The target is mouse RNA-binding protein 12B-A (Rbm12b1), possibly a single domain of it: FYVHLKNLSLNTNKRDLRNLFRDTDLTNDQIKFVYKDERRTRYAFVMFKNQKDYNTALGLHKTVLQYRPVLIDPVSR

The starting binder is an antibody Fv: VH: QVQLVQSGAEVKKPGASVKVSCKGSGYTFTDYYMHWVRQAPGQRLEWIGEINPYSGDTKYNQKFKGRVTLTVDISASTAYMELSSLRSEDTAVYYCARDEGWGDAFDIWGQGTLVTVSS VL: DVVMTQSPLSLPVTPGEPASISCRSSQSLVYSEGYTYLSWYLQKPGQSPQLLIYKVSNRDSGVPDRFSGSGSGTDFTLKISRVEAEDVGVYYCMQGTHWPYTFGQGTKVEIK

In silico complex, binder last:
Amino acid sequence: FYVHLKNLSLNTNKRDLRNLFRDTDLTNDQIKFVYKDERRTRYAFVMFKNQKDYNTALGLHKTVLQYRPVLIDPVSR
Amino acid sequence: QVQLVQSGAEVKKPGASVKVSCKGSGYTFTDYYMHWVRQAPGQRLEWIGEINPYSGDTKYNQKFKGRVTLTVDISASTAYMELSSLRSEDTAVYYCARDEGWGDAFDIWGQGTLVTVSS
Amino acid sequence: DVVMTQSPLSLPVTPGEPASISCRSSQSLVYSEGYTYLSWYLQKPGQSPQLLIYKVSNRDSGVPDRFSGSGSGTDFTLKISRVEAEDVGVYYCMQGTHWPYTFGQGTKVEIK
């Protein structure tokens, strides 16, 4: 169960994302930041181990993190 | 309102250095990559390099590698471009430009700084 | 370096007429995640460049809908459906897929 995070602050780290998703069972190995030629982007992928956590994460779409609304889209099934 | 304000015009002799400043306001300075682009008279725009203001990480156009240094002062919300060993062909308007936040385009530009290199 | 080639280089127009500017790249601009980093800028006389279009077809905030971008791979087009007097200036395409980022030569749009 993967979600695509968009519009992240370049300052966002994995702890910030675990706090955003604090109602899920999320660990650092489930979070992958996207890079373009070793340059940090505003994208990340997060894998959730179950449907409940995945649905919880999708419900946080447009939640503000570090002054930016985080866009959260489904990737695949 | 988001804006980038650059330092004033400079006149330099060949072999000198120039340092142009770019002050950002109206946004979180460390959240956007800063780019530098120049335009010689009658020529196309030319990308010089970029800096991540949070980490200080830089990337340079190979054409300028060894002569250009990009830095930031986070507390002043200001980026700097220093170009050394100036030549007459470095005469151009130098722009700072903010990456639009998706890593792919420049949405806010400074007003430009004319650097004239003449003997 | 990726060469960006614009045509025409000069485009005199009558207000109310459409305009079309071509941009071609020497390499594909599709990046590994599938996005195409092609953008368009307008530099009005005496001004800094301003962003019109990013990622081929997305208008920047506040850009009128008479501006549209299209294309894929190596061939891209900026269209102005009805040119207005305020649209005069030099139009540039830029690629952000490959280091270093590179611009086209510019297309000067002017009222005839």

The site spans target strand residues H4, Y35, K36, Y43 and R68, and loop residues N7, S9 to N11, D37 to R40, R42 and Y67. It is largely polar and rich in arginine. Binder residues carry HC or LC for the heavy or light chain, numbered sequentially along each; unprefixed residues are the target's. Every structure and effect here comes from computer prediction of the interface, and none is measured. The starting Fv, our first incumbent, has no reliable placement on the target.

In round 1, grafting HC T28V and HC G103T onto the incumbent leaves its predicted grip equally poor. Neither version settles into a dependable pose, so there are no contacts to compare, and both substitutions are dropped.

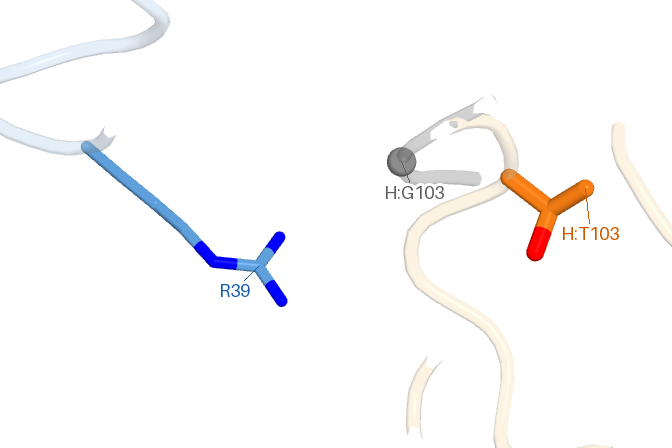
HC G103T is shown with target R39, the old side chain in gray, the new in orange and the target in blue. These views use one predicted model apiece and draw its polar contacts as dashes; only those that persist from model to model count as bonds in the text.

After HC W102Y and HC G103Y in round 2, predicted affinity is higher, and this variant becomes the incumbent. CDR-H3 now has a defined position: HC Y102 lies against K6, N7 and Y43, with a backbone hydrogen bond to Y43. HC Y103 makes no lasting contact and may shape the loop, but the two effects cannot be separated.

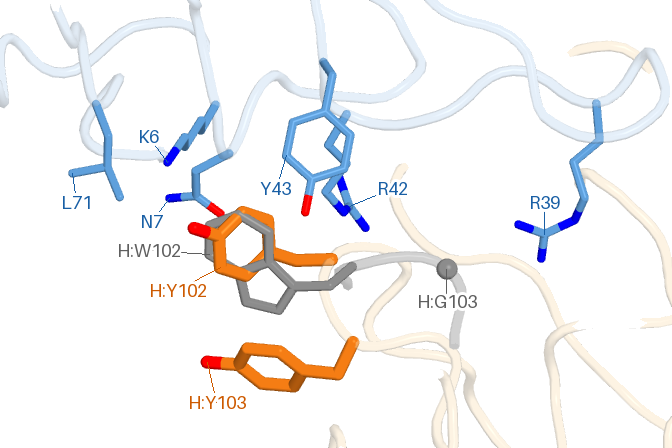
HC W102Y and HC G103Y are shown with target K6, N7, R39, R42, Y43 and L71.

With HC Y54S, HC D57Y and HC Y102W in round 3, the Fv is expected to bind more tightly, and all three carry forward. In CDR-H2, HC Y57 rests on E38 and R39, where aspartate had no stable contact, while HC S54 trades packing on N11 for a graze of L10 and N11. HC W102 keeps K6 and N7 and exchanges Y43 for L71. The new aromatic surface at HC 57 is a plausible contributor, though it is not isolated.

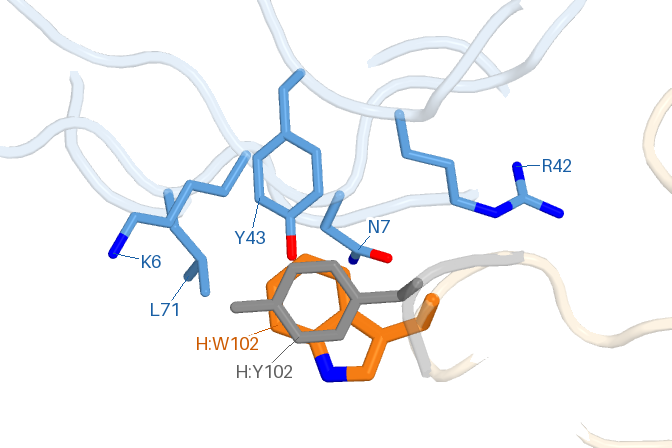
HC Y102W is shown with target K6, N7, R42, Y43 and L71.

Round 4 grafts on HC W102Y, LC G34D and LC S39N, leaving the modelled grip about the same and the incumbent in place. HC Y102 and LC Y35 gain packing and hydrogen bonds with Y43, but LC W99 comes off R39, perhaps cancelling the gain. Neither substituted CDR-L1 position engages the target before or after.

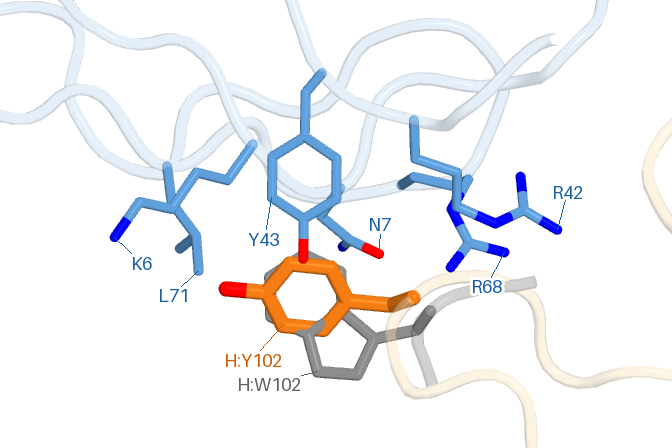
HC W102Y is shown with target K6, N7, R42, Y43, R68 and L71.

After HC S55Y and HC W102Y in round 5, computed affinity is essentially unchanged, and neither is kept. HC Y55 brushes E38 and R40, which serine did not engage. HC Y102 gives up N7 and L71 for Y43, which LC Y35 also meets, while HC Y32 loses its hydrogen bond to R68.

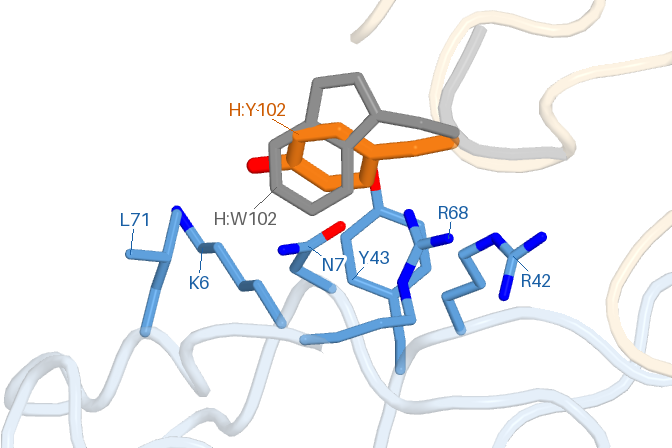
HC W102Y appears among target K6, N7, R42, Y43, R68 and L71.

With HC W102Y and LC W99Y in round 6, predicted binding is slightly looser, so the incumbent stays. HC Y102 swaps K6 and L71 for Y43. In CDR-L3, LC Y99 only skims D37 and R39, where tryptophan pressed against R39, and HC E50 also loses its packing there. Thinner cover of that arginine may outweigh a new hydrogen bond from HC S54 to N11.

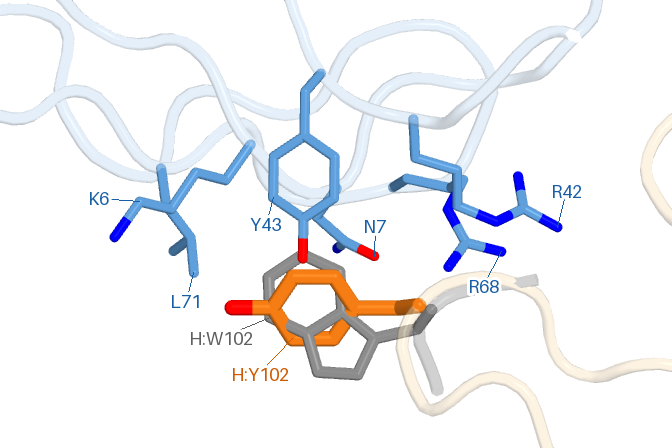
HC W102Y is drawn beside target K6, N7, R42, Y43, R68 and L71.

Adding HC T28E, HC W102Y and LC S39N in round 7 leaves the predicted grip much as it was, and the set is dropped. HC 28 still grazes N11 and Y67, LC 39 stays uninvolved, and HC Y102 trades L71 for R42 and Y43. The light chain gains contacts with K36, D37 and R39, while HC E100 loses its salt bridge to R68.

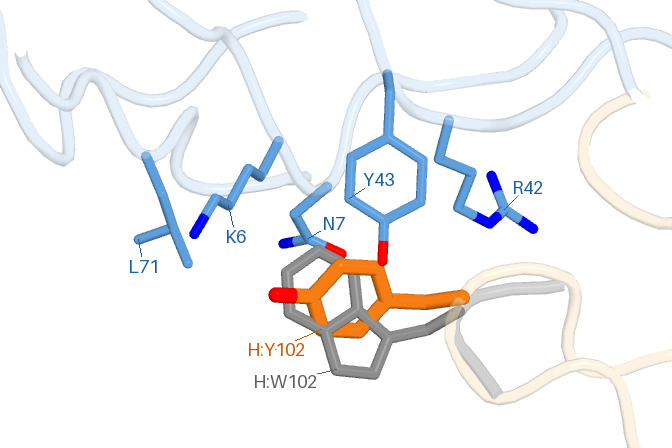
HC W102Y is shown with target K6, N7, R42, Y43 and L71.

After HC W102N alone in round 8, predicted affinity is higher, giving a new incumbent. Tryptophan's packing on K6, N7 and L71 gives way to a hydrogen bond with N7, and the HC E100 salt bridge to R68 goes. A small amide that can both donate and accept hydrogen bonds seems to suit this polar patch better than a bulky ring.

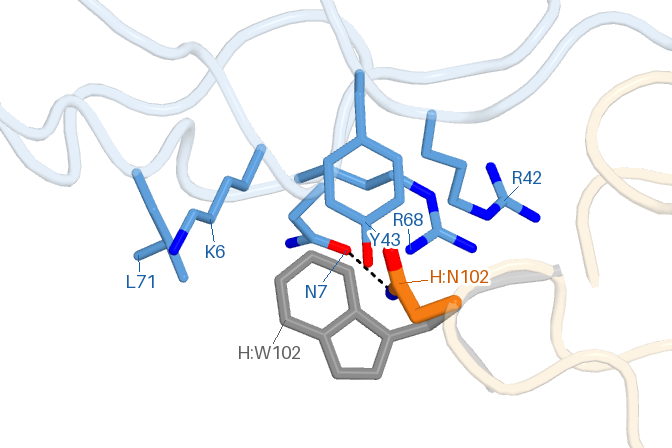
HC W102N is shown with target K6, N7, R42, Y43, R68 and L71.

With HC N102Y, LC E33Y and LC Y35N in round 9, modelled binding is looser, and the variant is set aside. HC Y102 lies on K6, N7 and Y43 without the N7 hydrogen bond. LC 33 goes from grazing V34 to packing against F45, LC 35 loses its faint touch on K6, and HC E100 regains R68. The missing hydrogen bond is one possible cause.

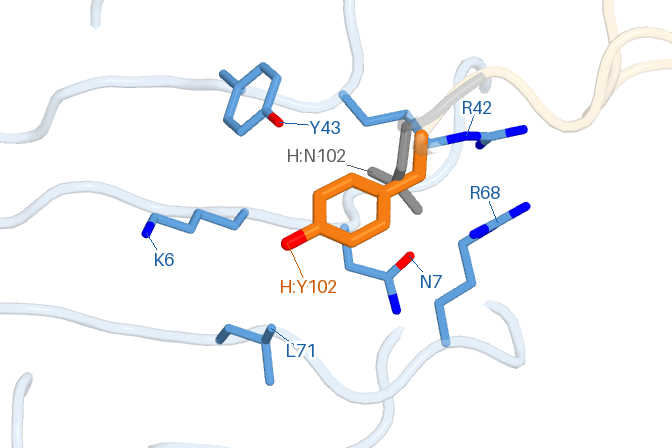
HC N102Y is shown with target K6, N7, R42, Y43, R68 and L71.

Grafting on HC Y57W, LC S39N and LC W99Y in round 10 leaves the computed grip about level, so none is kept. HC W57 covers E38 and R39 as tyrosine did, and LC 39 remains out of contact. LC 99 and HC E50 again lose packing on R39, possibly offset by LC Y37 meeting K36 and HC E100 pairing with R68.

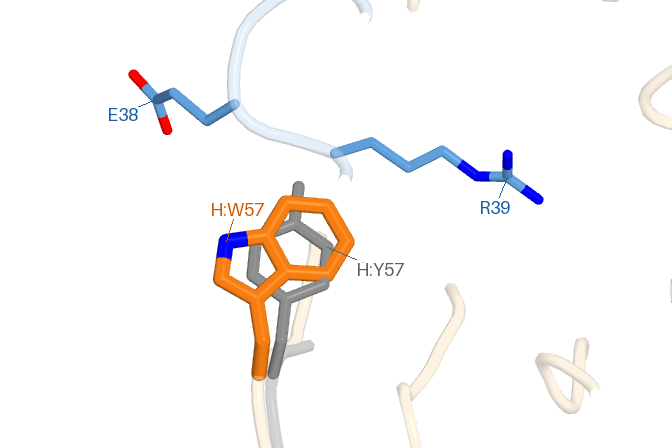
HC Y57W is shown with target E38 and R39.

After HC K59Y, HC N102Y and LC Y35N in round 11, predicted affinity is far lower, and the incumbent stands. Beforehand, HC K59 has no stable contact, HC N102 bonds to N7 and LC Y35 brushes K6. The variant cannot be placed reliably, so contacts do not identify the cause.

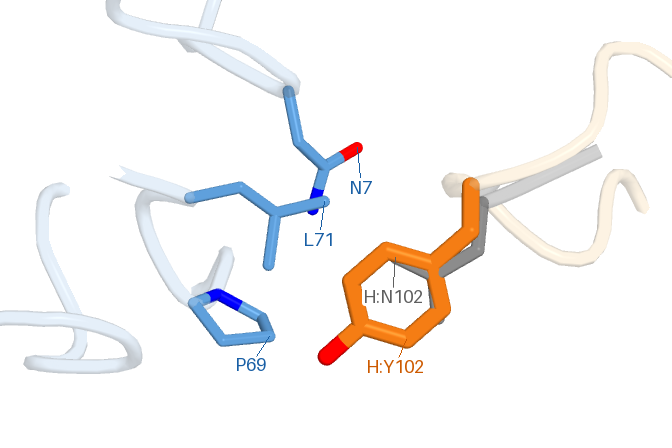
HC N102Y is shown with target N7, P69 and L71, the old binder overlaid on the new pose.

With HC E50Q and HC G101W in round 12, the Fv is expected to bind far more loosely, and both are discarded. Again no dependable pose emerges. Glutamine removes the charge with which HC E50 pairs with R39, and tryptophan may crowd the spot where HC G101 skims R42. Either or both could be responsible.

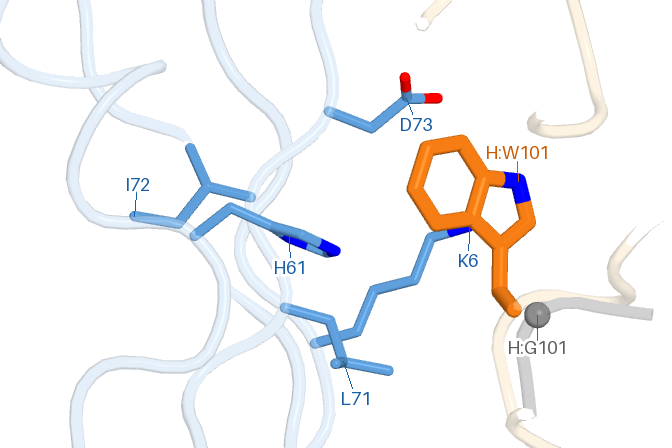
HC G101W is shown with target K6, H61, L71, I72 and D73, the old binder overlaid on the new pose.

Round 13 grafts on HC T28E and HC Y57W, slightly improving the predicted grip, and both join the incumbent. Their partners do not change: HC 28 in CDR-H1 grazes N11 and Y67, and HC 57 covers E38 and R39. Elsewhere, LC Y37 gains packing on K36 and LC W99 on D37. The broader ring or the added negative charge near a basic site may help.

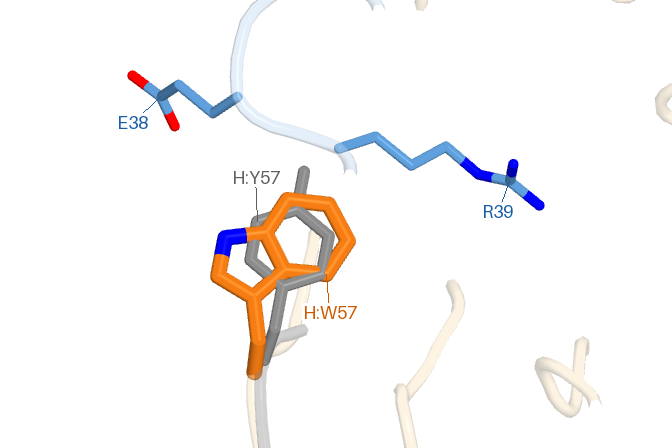
HC Y57W appears beside target E38 and R39.

After HC N102Y alone in round 14, computed affinity is lower, so asparagine stays. Tyrosine leans on R42 and Y43 and forfeits the N7 hydrogen bond, although LC Y101 gains a bond to R39. This strengthens the inference that bonding to N7 is worth more than ring packing here.

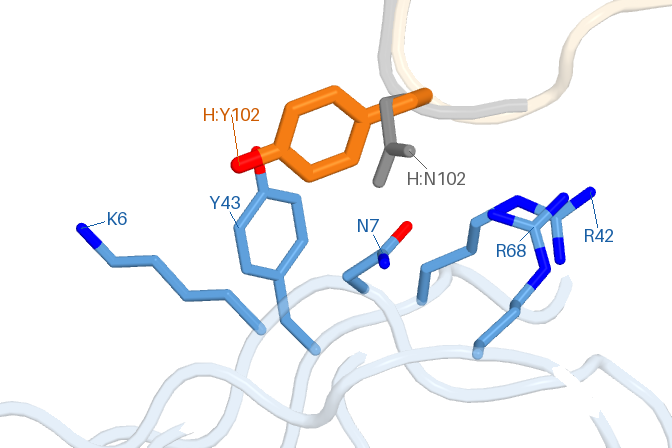
HC N102Y is shown with target K6, N7, R42, Y43 and R68.

With LC D60F and LC W99Y in round 15, predicted binding is looser, and neither carries forward. LC 60 in CDR-L2 has no lasting contact in either form. LC W99 lies across D37, E38 and R39, whereas tyrosine scarcely reaches D37 and R39, making the smaller ring the likelier cause.

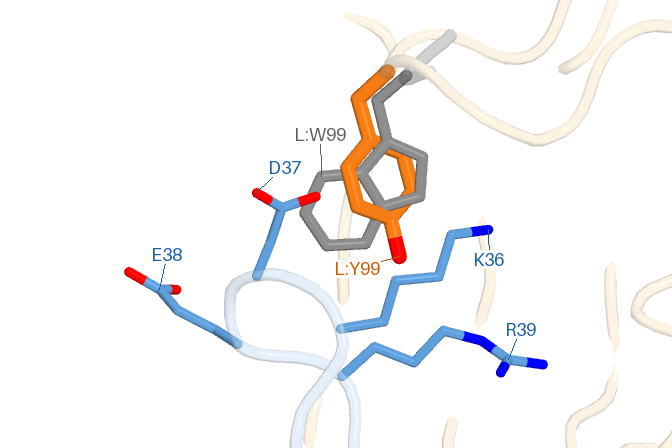
LC W99Y is shown with target K36, D37, E38 and R39.

Adding HC N102Y and LC K55G in round 16 leaves the modelled grip about the same, and the incumbent is retained. This time HC Y102 keeps a hydrogen bond to N7 while packing against N7, R42 and Y43, which may explain the contrast with round 14. LC 55 engages nothing before or after. HC S54 and LC Y101 gain hydrogen bonds to the L10 backbone and R39 respectively, and HC E100 loses its backbone bond to R42.

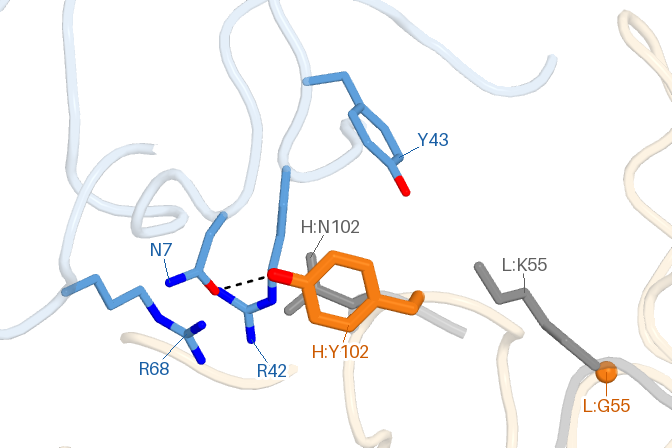
HC N102Y and LC K55G are shown with target N7, R42, Y43 and R68.

After HC S54T in round 17, predicted affinity is far lower, so serine stays. Serine only brushes L10 and N11, whereas threonine hydrogen-bonds to N11, and the variant adds HC Y33 packing on R40 and the HC E100 salt bridge to R68. These contacts do not explain the drop.

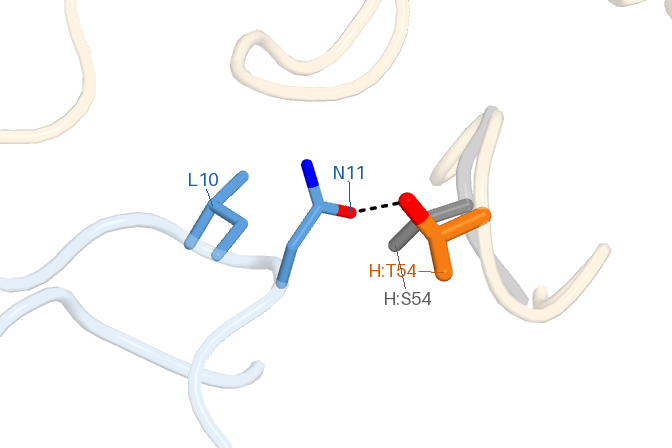
HC S54T is shown with target L10 and N11.

The best design overall is the round 13 incumbent: VH: QVQLVQSGAEVKKPGASVKVSCKGSGYEFTDYYMHWVRQAPGQRLEWIGEINPSSGWTKYNQKFKGRVTLTVDISASTAYMELSSLRSEDTAVYYCARDEGNYDAFDIWGQGTLVTVSS VL: DVVMTQSPLSLPVTPGEPASISCRSSQSLVYSEGYTYLSWYLQKPGQSPQLLIYKVSNRDSGVPDRFSGSGSGTDFTLKISRVEAEDVGVYYCMQGTHWPYTFGQGTKVEIK

It differs from the start by HC T28E, HC Y54S, HC D57W, HC W102N and HC G103Y. It is predicted to bind far better, with moderate confidence in the interface.

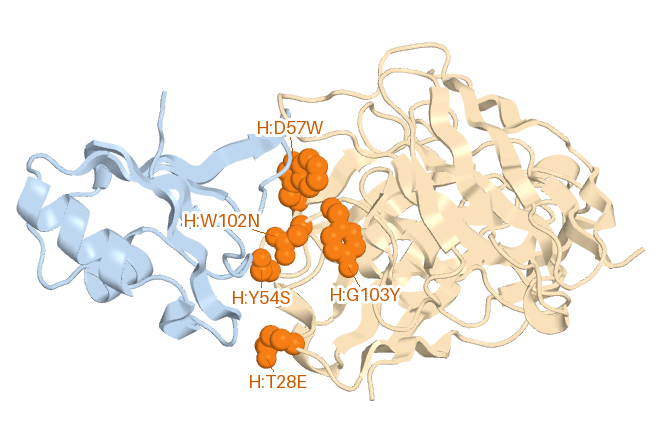
The final complex shows the target in pale blue, the binder in pale orange and the side chains changed from the start as orange spheres.

The predictions favor acidic side chains facing the target's basic ones: HC E50, HC D99 and HC D104 around R39, HC D104 also at K36, and HC D31 at R42 and R68. They favor aromatic cover along K36 to R39, from tryptophans at HC 57 and LC 99 and from HC Y33, LC Y31 and LC Y37. Most of these roles rest on the modelled pose; single substitutions directly support asparagine at HC 102, bonded to N7, and serine over threonine at HC 54. The predictions disfavor a ring at HC 102 that sacrifices the N7 bond, HC E50Q combined with HC G101W, and HC K59Y combined with HC N102Y and LC Y35N. No variant carrying LC W99Y improves on its incumbent, and restoring the HC E100 salt bridge to R68 is not enough to raise predicted affinity.